A phenylalanine in a loop of acylphosphatase lay at the centre of the site where this nanobody was modelled to bind. Around it were a glycine and a valine from the same loop, a tyrosine from another, and a helix rich in arginines.

Target sequence: MVRVRAHVFFHGRVQGVFFRDFVRRRARLLGVTGWIRNLPDGRVEAVMEGERERIQELISMAVHEHPYARVTKVDVEWSEATGEFDGFSIVG

Starting nanobody: QLQLVESGGGLVQAGGSLRLSCTASGSMGVAGWFRQGPGKEREFVAVIDSDGSRTYYVDSVKGRFTISRDNAKNTLYLQMNSLKSEDTAVYYCAASAAGVDSDEYWGKGTRVTVSS

All structures and outcomes here came from computation, and none was measured in an experiment. Numbering is sequential along each chain, with no antibody scheme applied.

At the start, the binder's Val30, Phe34, Val47, Ala94 and Trp106 surrounded the target's Phe18. The binder's Glu104 hydrogen-bonded to the backbone of target residues Gly16, Val17 and Phe18 and formed a salt bridge with Arg20. Nearby, the binder's Val47, Asp49 and Arg54 met the target's Tyr68.

The first candidate, I48Y+S102T, was predicted to be harmless but no improvement. Binder position 48 only grazed the target's Tyr68 with either side chain. Thr102 kept serine's backbone hydrogen bond with the target's Gly16 and added bonds to Gln15 and Asn38. Elsewhere, the binder's Val47 lost contacts and its Arg42 approached the like-charged target Arg25, perhaps cancelling those gains. The starting design stayed.

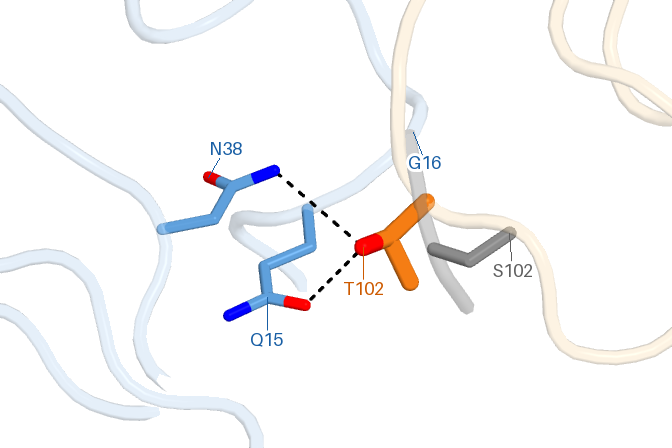
S102T beside the target's Gln15, Gly16 and Asn38, with the old side chain gray, the new one orange and target residues blue. Throughout, dashed lines are the polar contacts of just the one model drawn; the text follows the consensus of the predictions, so the two can differ.

S102H+E104H was predicted to bind far worse. The binder could no longer be placed reliably, so there were no new contacts to read. Histidine lacks the negative charge that suited Glu104 to the target's loop backbone and Arg20, a likely cause, although the substitution at 102 may have contributed.

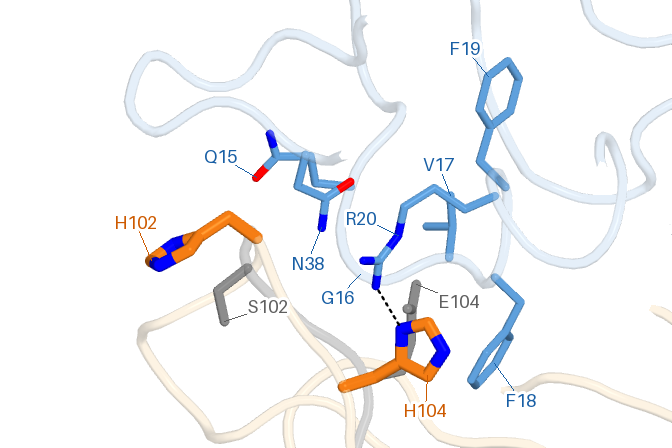
S102H+E104H with the target's Gln15 through Arg20 and Asn38.

D103Q+E104D was also predicted to be very harmful, and gave no dependable structure. Both original binder residues had formed salt bridges with the target's Arg20. Glutamine removed one charge, while aspartate kept the other on a shorter side chain that may have fallen short of the loop.

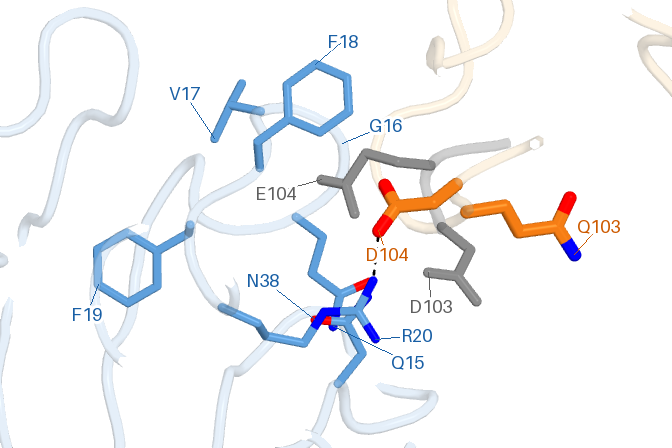
D103Q+E104D near target residues Gln15 through Arg20 and Asn38.

On its own, E104T was predicted to bind far worse, leaving the binder's position uncertain. Replacing Glu104 was therefore enough to undo the modelled complex. A carboxylate can accept hydrogen bonds from backbone NH groups while pairing with an arginine, and short, neutral threonine presumably could not fill that role.

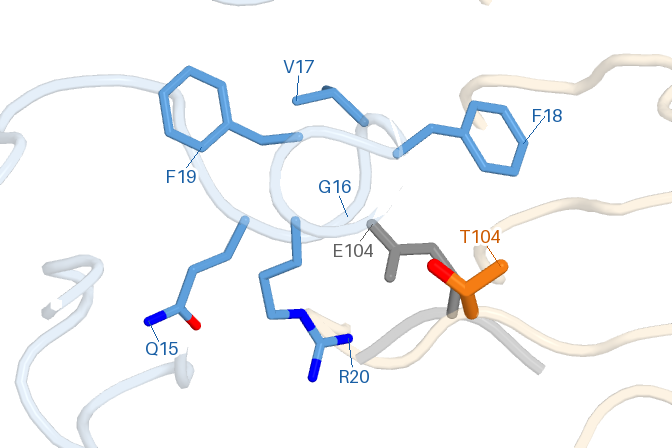
E104T against the target's Gln15 through Arg20.

The candidate S102K+D103Y was predicted to be very harmful. Although Glu104 remained, no trustworthy arrangement emerged. Removing Asp103, a partner of the target's Arg20, and adding a lysine next door may have made this stretch of the binder too positive, though added bulk could also have mattered.

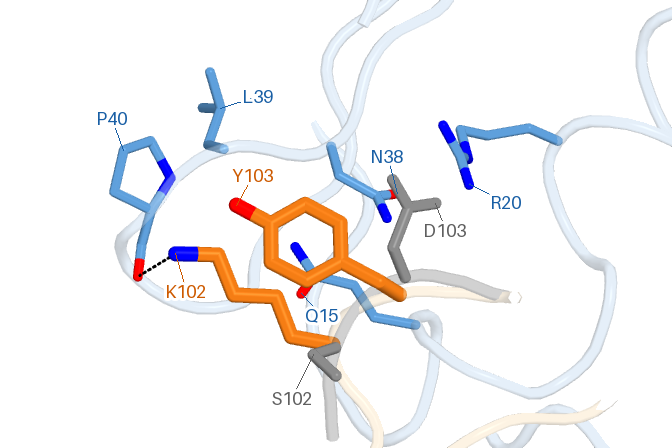
S102K+D103Y with target residues including Gln15, Arg20 and Asn38.

D49P was predicted to bind better, and became the best design so far. Proline gave up Asp49's backbone hydrogen bond to the target's Tyr68 but still rested against that residue. Elsewhere, the binder's Val30 reached the target's Val17, and its Glu41 gained a salt bridge with the target's Arg24. A nonpolar ring may be a better neighbour for tyrosine than a charged aspartate, and proline may also have steadied the backbone. The following candidates carried Pro49.

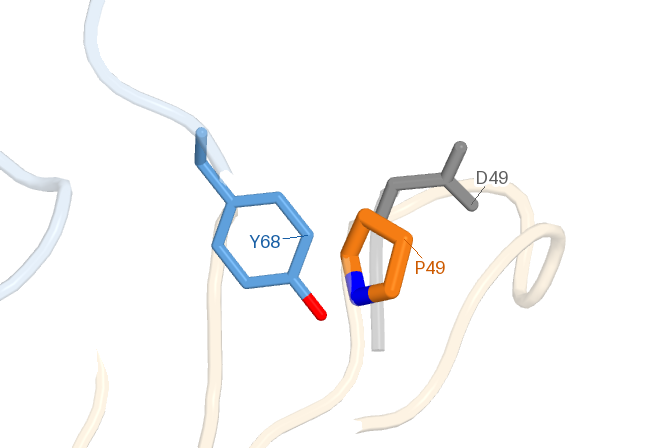
D49P next to the target's Tyr68.

Added to that design, R54G was predicted to bind far worse. Arg54 had made a backbone hydrogen bond to the target's Tyr68, whereas glycine hardly reached it. The binder also lost the bond from Val47 to Tyr68 and the bridge from Glu41 to Arg24. Glycine's flexibility may have loosened the segment holding the tyrosine.

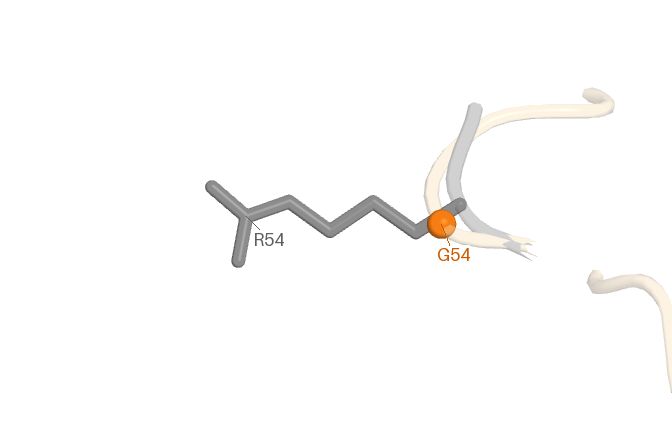
R54G, with the old binder laid onto the new pose.

Y56L+A94V was predicted to be very harmful, with no reliable placement of the binder. Its Tyr56 had lain against the target's Pro67 and Tyr68, and its Ala94 against Phe18. Losing an aromatic face or introducing a branched side chain could each have disturbed the fit, and the pair could not be separated.

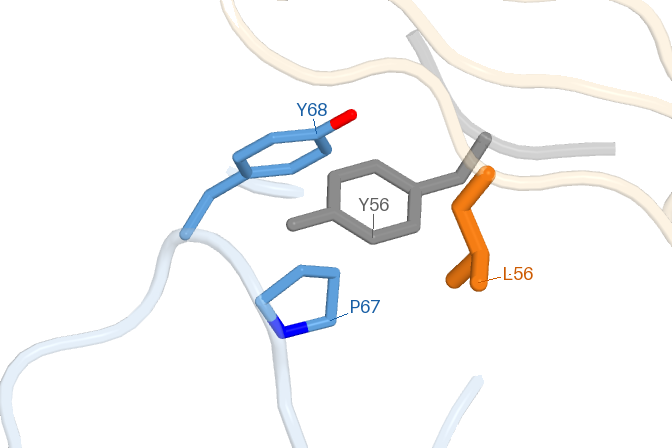
Y56L beside the target's Pro67 and Tyr68.

With G32V+E104D, the nanobody was predicted to bind far worse, and its pose was unresolved. The binder's Gly32 had only brushed the target's Phe18. Shortening Glu104 was again a plausible cause, though valine might also have crowded the phenylalanine.

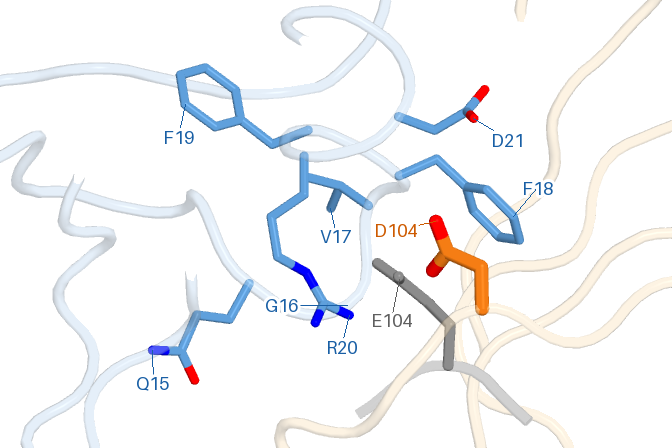
E104D with the target's Gln15 through Asp21.

S102Q+E104Y was likewise predicted to be very harmful and yielded no credible complex. In the best design so far, Ser102 made a backbone hydrogen bond to the target's Asn38. The greater loss was probably at 104, where a bulky neutral ring replaced the carboxylate that gripped the target's loop.

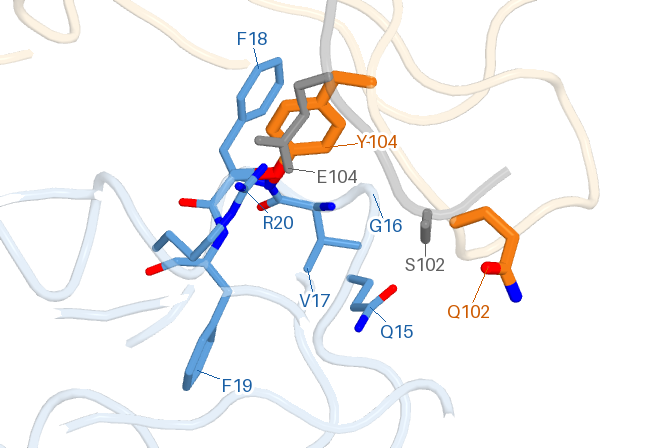
S102Q+E104Y alongside target residues Gln15 through Arg20.

R54Y was predicted to bind worse. The new tyrosine leaned on the target's Tyr68, but Arg54's backbone hydrogen bond was gone. The binder's Val30 also left the target's Val17 and Phe18, and its Glu41 lost the bridge to Arg24 while gaining contact with Leu29. Since both glycine and tyrosine lost the bond to Tyr68, arginine may have helped position the backbone for it.

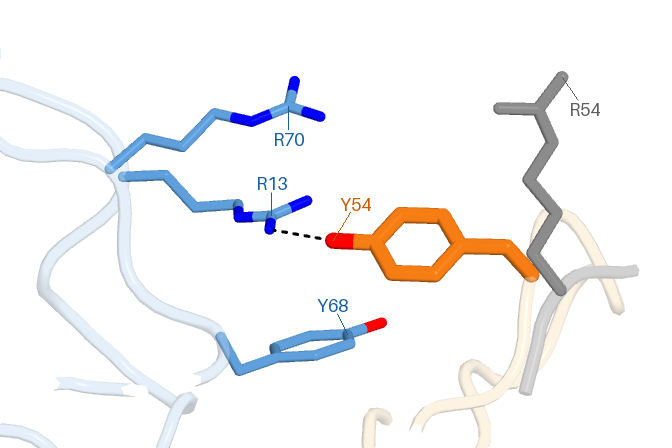
R54Y near the target's Arg13, Tyr68 and Arg70, with the old binder laid onto the new pose.

G32V's position was changed again in G32M+V47L, which was predicted to bind about as well as the best design so far and was not kept. Met32 made fuller contact with the target's Phe18 than glycine had, while Leu47 lost Phe18 and the hydrogen bond to Tyr68, though it still touched that tyrosine. The binder shifted, and its Val30 and Phe34 also left Phe18. One hydrophobic arrangement seemed to have been traded for another of similar worth.

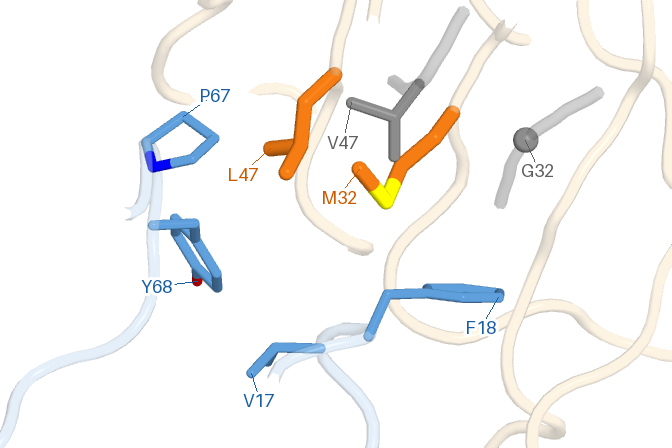
G32M+V47L among the target's Val17, Phe18, Pro67 and Tyr68.

A94K+S102A was predicted to be helpful, and both substitutions joined Pro49 in the best design so far. Lys94 kept alanine's contact with the target's Phe18 and added a salt bridge to Asp21, as befits a long hydrocarbon stem with a charged tip. Ala102 exchanged the bond to the target's Asn38 for contact with Gln15 and a backbone hydrogen bond with Gly16. These gains apparently outweighed the costs: Lys94 lay near the target's positive Arg20, Glu104 lay near its negative Asp21, and the binder's Asp103 lost its salt bridge. Neither substitution could be credited alone.

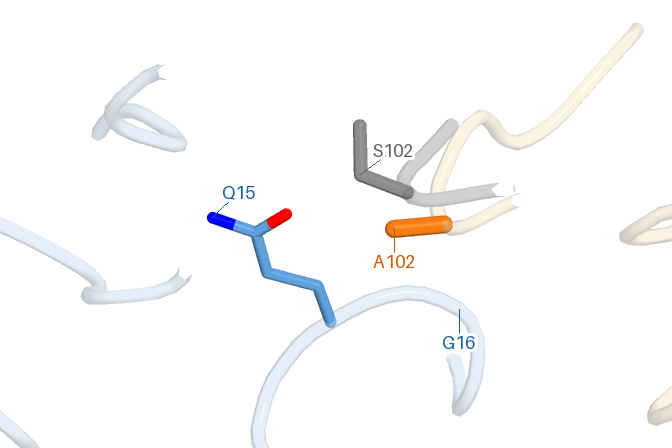
S102A beside the target's Gln15 and Gly16.

A102N was predicted to make no real difference, so alanine stayed. Asparagine touched the target's Gln15 and bonded with Gly16 just as alanine had. That bond joined backbone to backbone, which may explain the tolerance for another side chain.

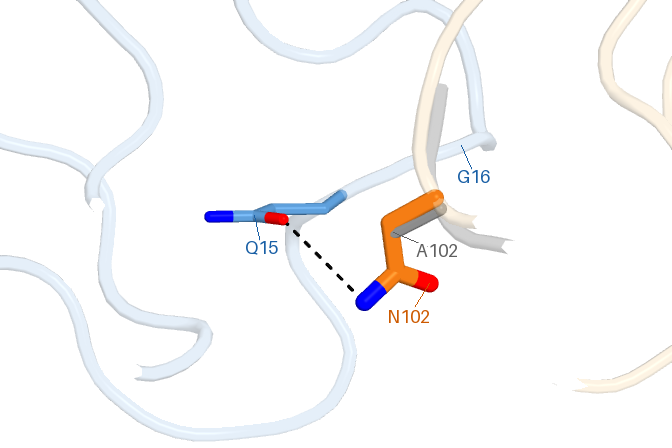
A102N with target residues Gln15 and Gly16.

The candidate E104L was predicted to bind far worse and could not be placed with confidence. Leucine is roughly the size of glutamate, but its side chain can neither hydrogen-bond to the target's loop nor pair with Arg20. Filling the space was apparently not enough.

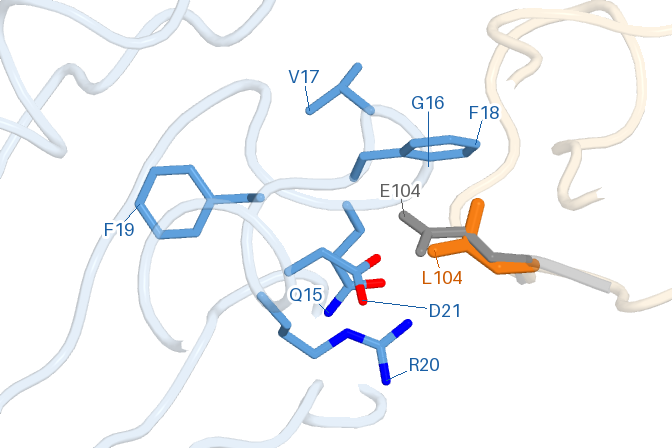
E104L laid onto the earlier design's pose, with the target's Gln15 through Asp21.

G32A+E104Y was predicted to be very harmful, again without a dependable structure. Alanine added only a methyl group at the edge of the target's Phe18, so the loss of Glu104's polar contacts was the likelier explanation.

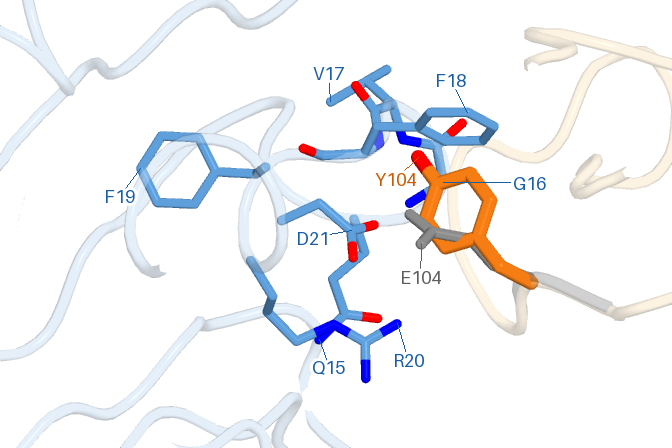
E104Y laid onto the earlier design's pose, beside target residues Gln15 through Asp21.

P49M+T55P was predicted to bind far worse, yet the contacts did little to explain why. Met49 still lay against the target's Tyr68, position 55 still only skimmed it, and the sole loss was the bond from the binder's Ala102 to the target's Gly16. Removing one proline and introducing another may have altered the backbone's preferred shape.

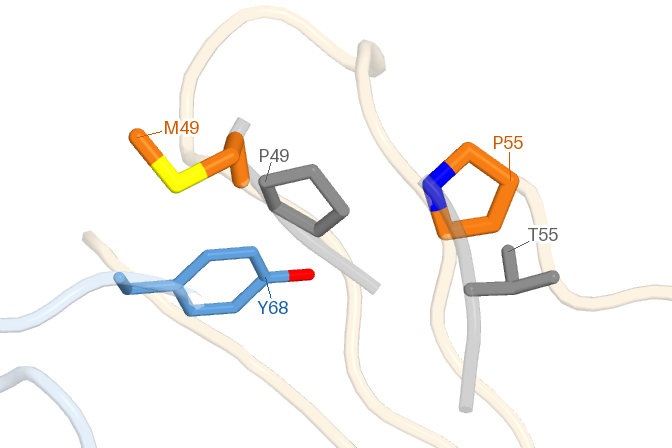
P49M+T55P around the target's Tyr68.

A95D was predicted to be very harmful, leaving the binding mode undetermined. The binder's Ala95 had made only glancing contact with the target's Phe18, so there was little direct interaction to lose. A larger, charged side chain may have been hard to accommodate near that ring or within the nanobody itself.

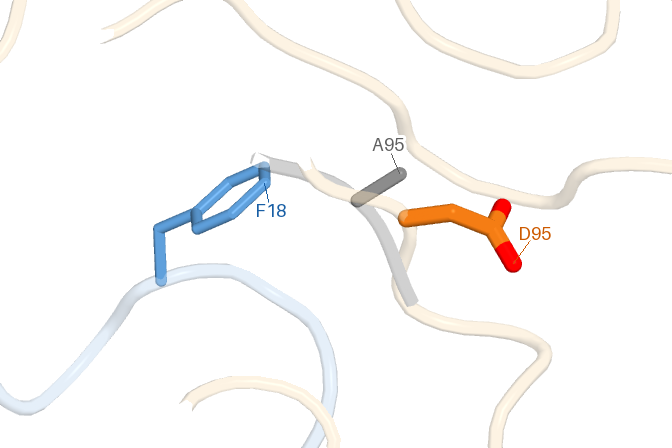
A95D near the target's Phe18.

K94A+A102K was predicted to bind worse. Ala94 still touched the target's Phe18 but lost the salt bridge to Asp21, while Lys102 preserved the contacts with Gln15 and Gly16. The binder's Trp106 regained Phe18, and its Arg42 approached the target's like-charged Arg24. The result fitted a useful role for Lys94, though the new charge at 102 could also have hurt.

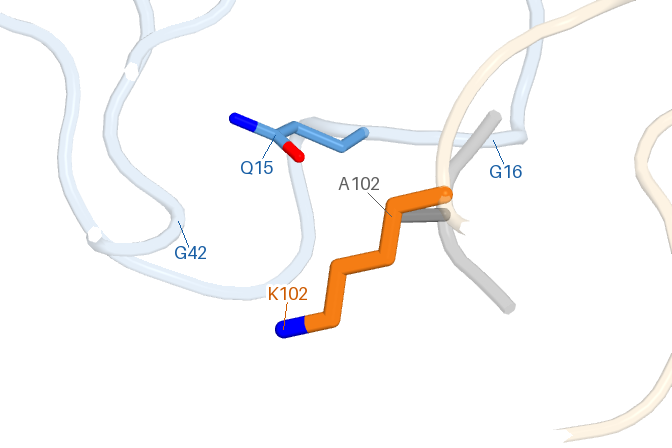
A102K with the target's Gln15, Gly16 and Gly42.

The best design overall carried D49P+A94K+S102A. It was predicted to bind far better than the starting nanobody, and its interface was modelled with confidence.

Final sequence: QLQLVESGGGLVQAGGSLRLSCTASGSMGVAGWFRQGPGKEREFVAVIPSDGSRTYYVDSVKGRFTISRDNAKNTLYLQMNSLKSEDTAVYYCKASAAGVDADEYWGKGTRVTVSS

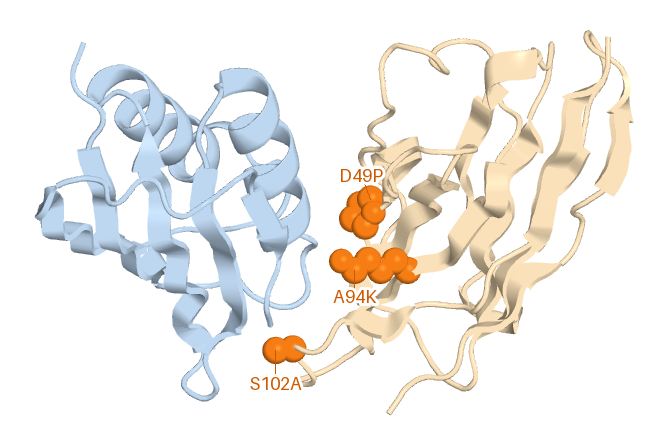
The final complex, with the target pale blue, the binder pale orange and the side chains changed by D49P+A94K+S102A as orange spheres.

Above all, the predictions favoured glutamate at binder position 104, bonding to the backbone of the target's Gly16 through Phe18 and pairing with Arg20. Every candidate that replaced it was predicted to bind far worse. The binder's Ser96 and the backbone at 102 also held Gly16, with alanine or asparagine serving about equally at 102.

Around the target's Phe18, the favoured design offered nonpolar surface from Val30, Phe34 and Val47, plus a lysine at 94 that also reached the target's Asp21. It met the target's Tyr68 with Pro49, Tyr56 and the backbone of Arg54, and matched the target's Arg24 and Arg28 with an acidic Glu41. The predictions argued against glycine or tyrosine at binder position 54, aspartate at 95 and, less cleanly, the pairs S102K+D103Y, Y56L+A94V and P49M+T55P.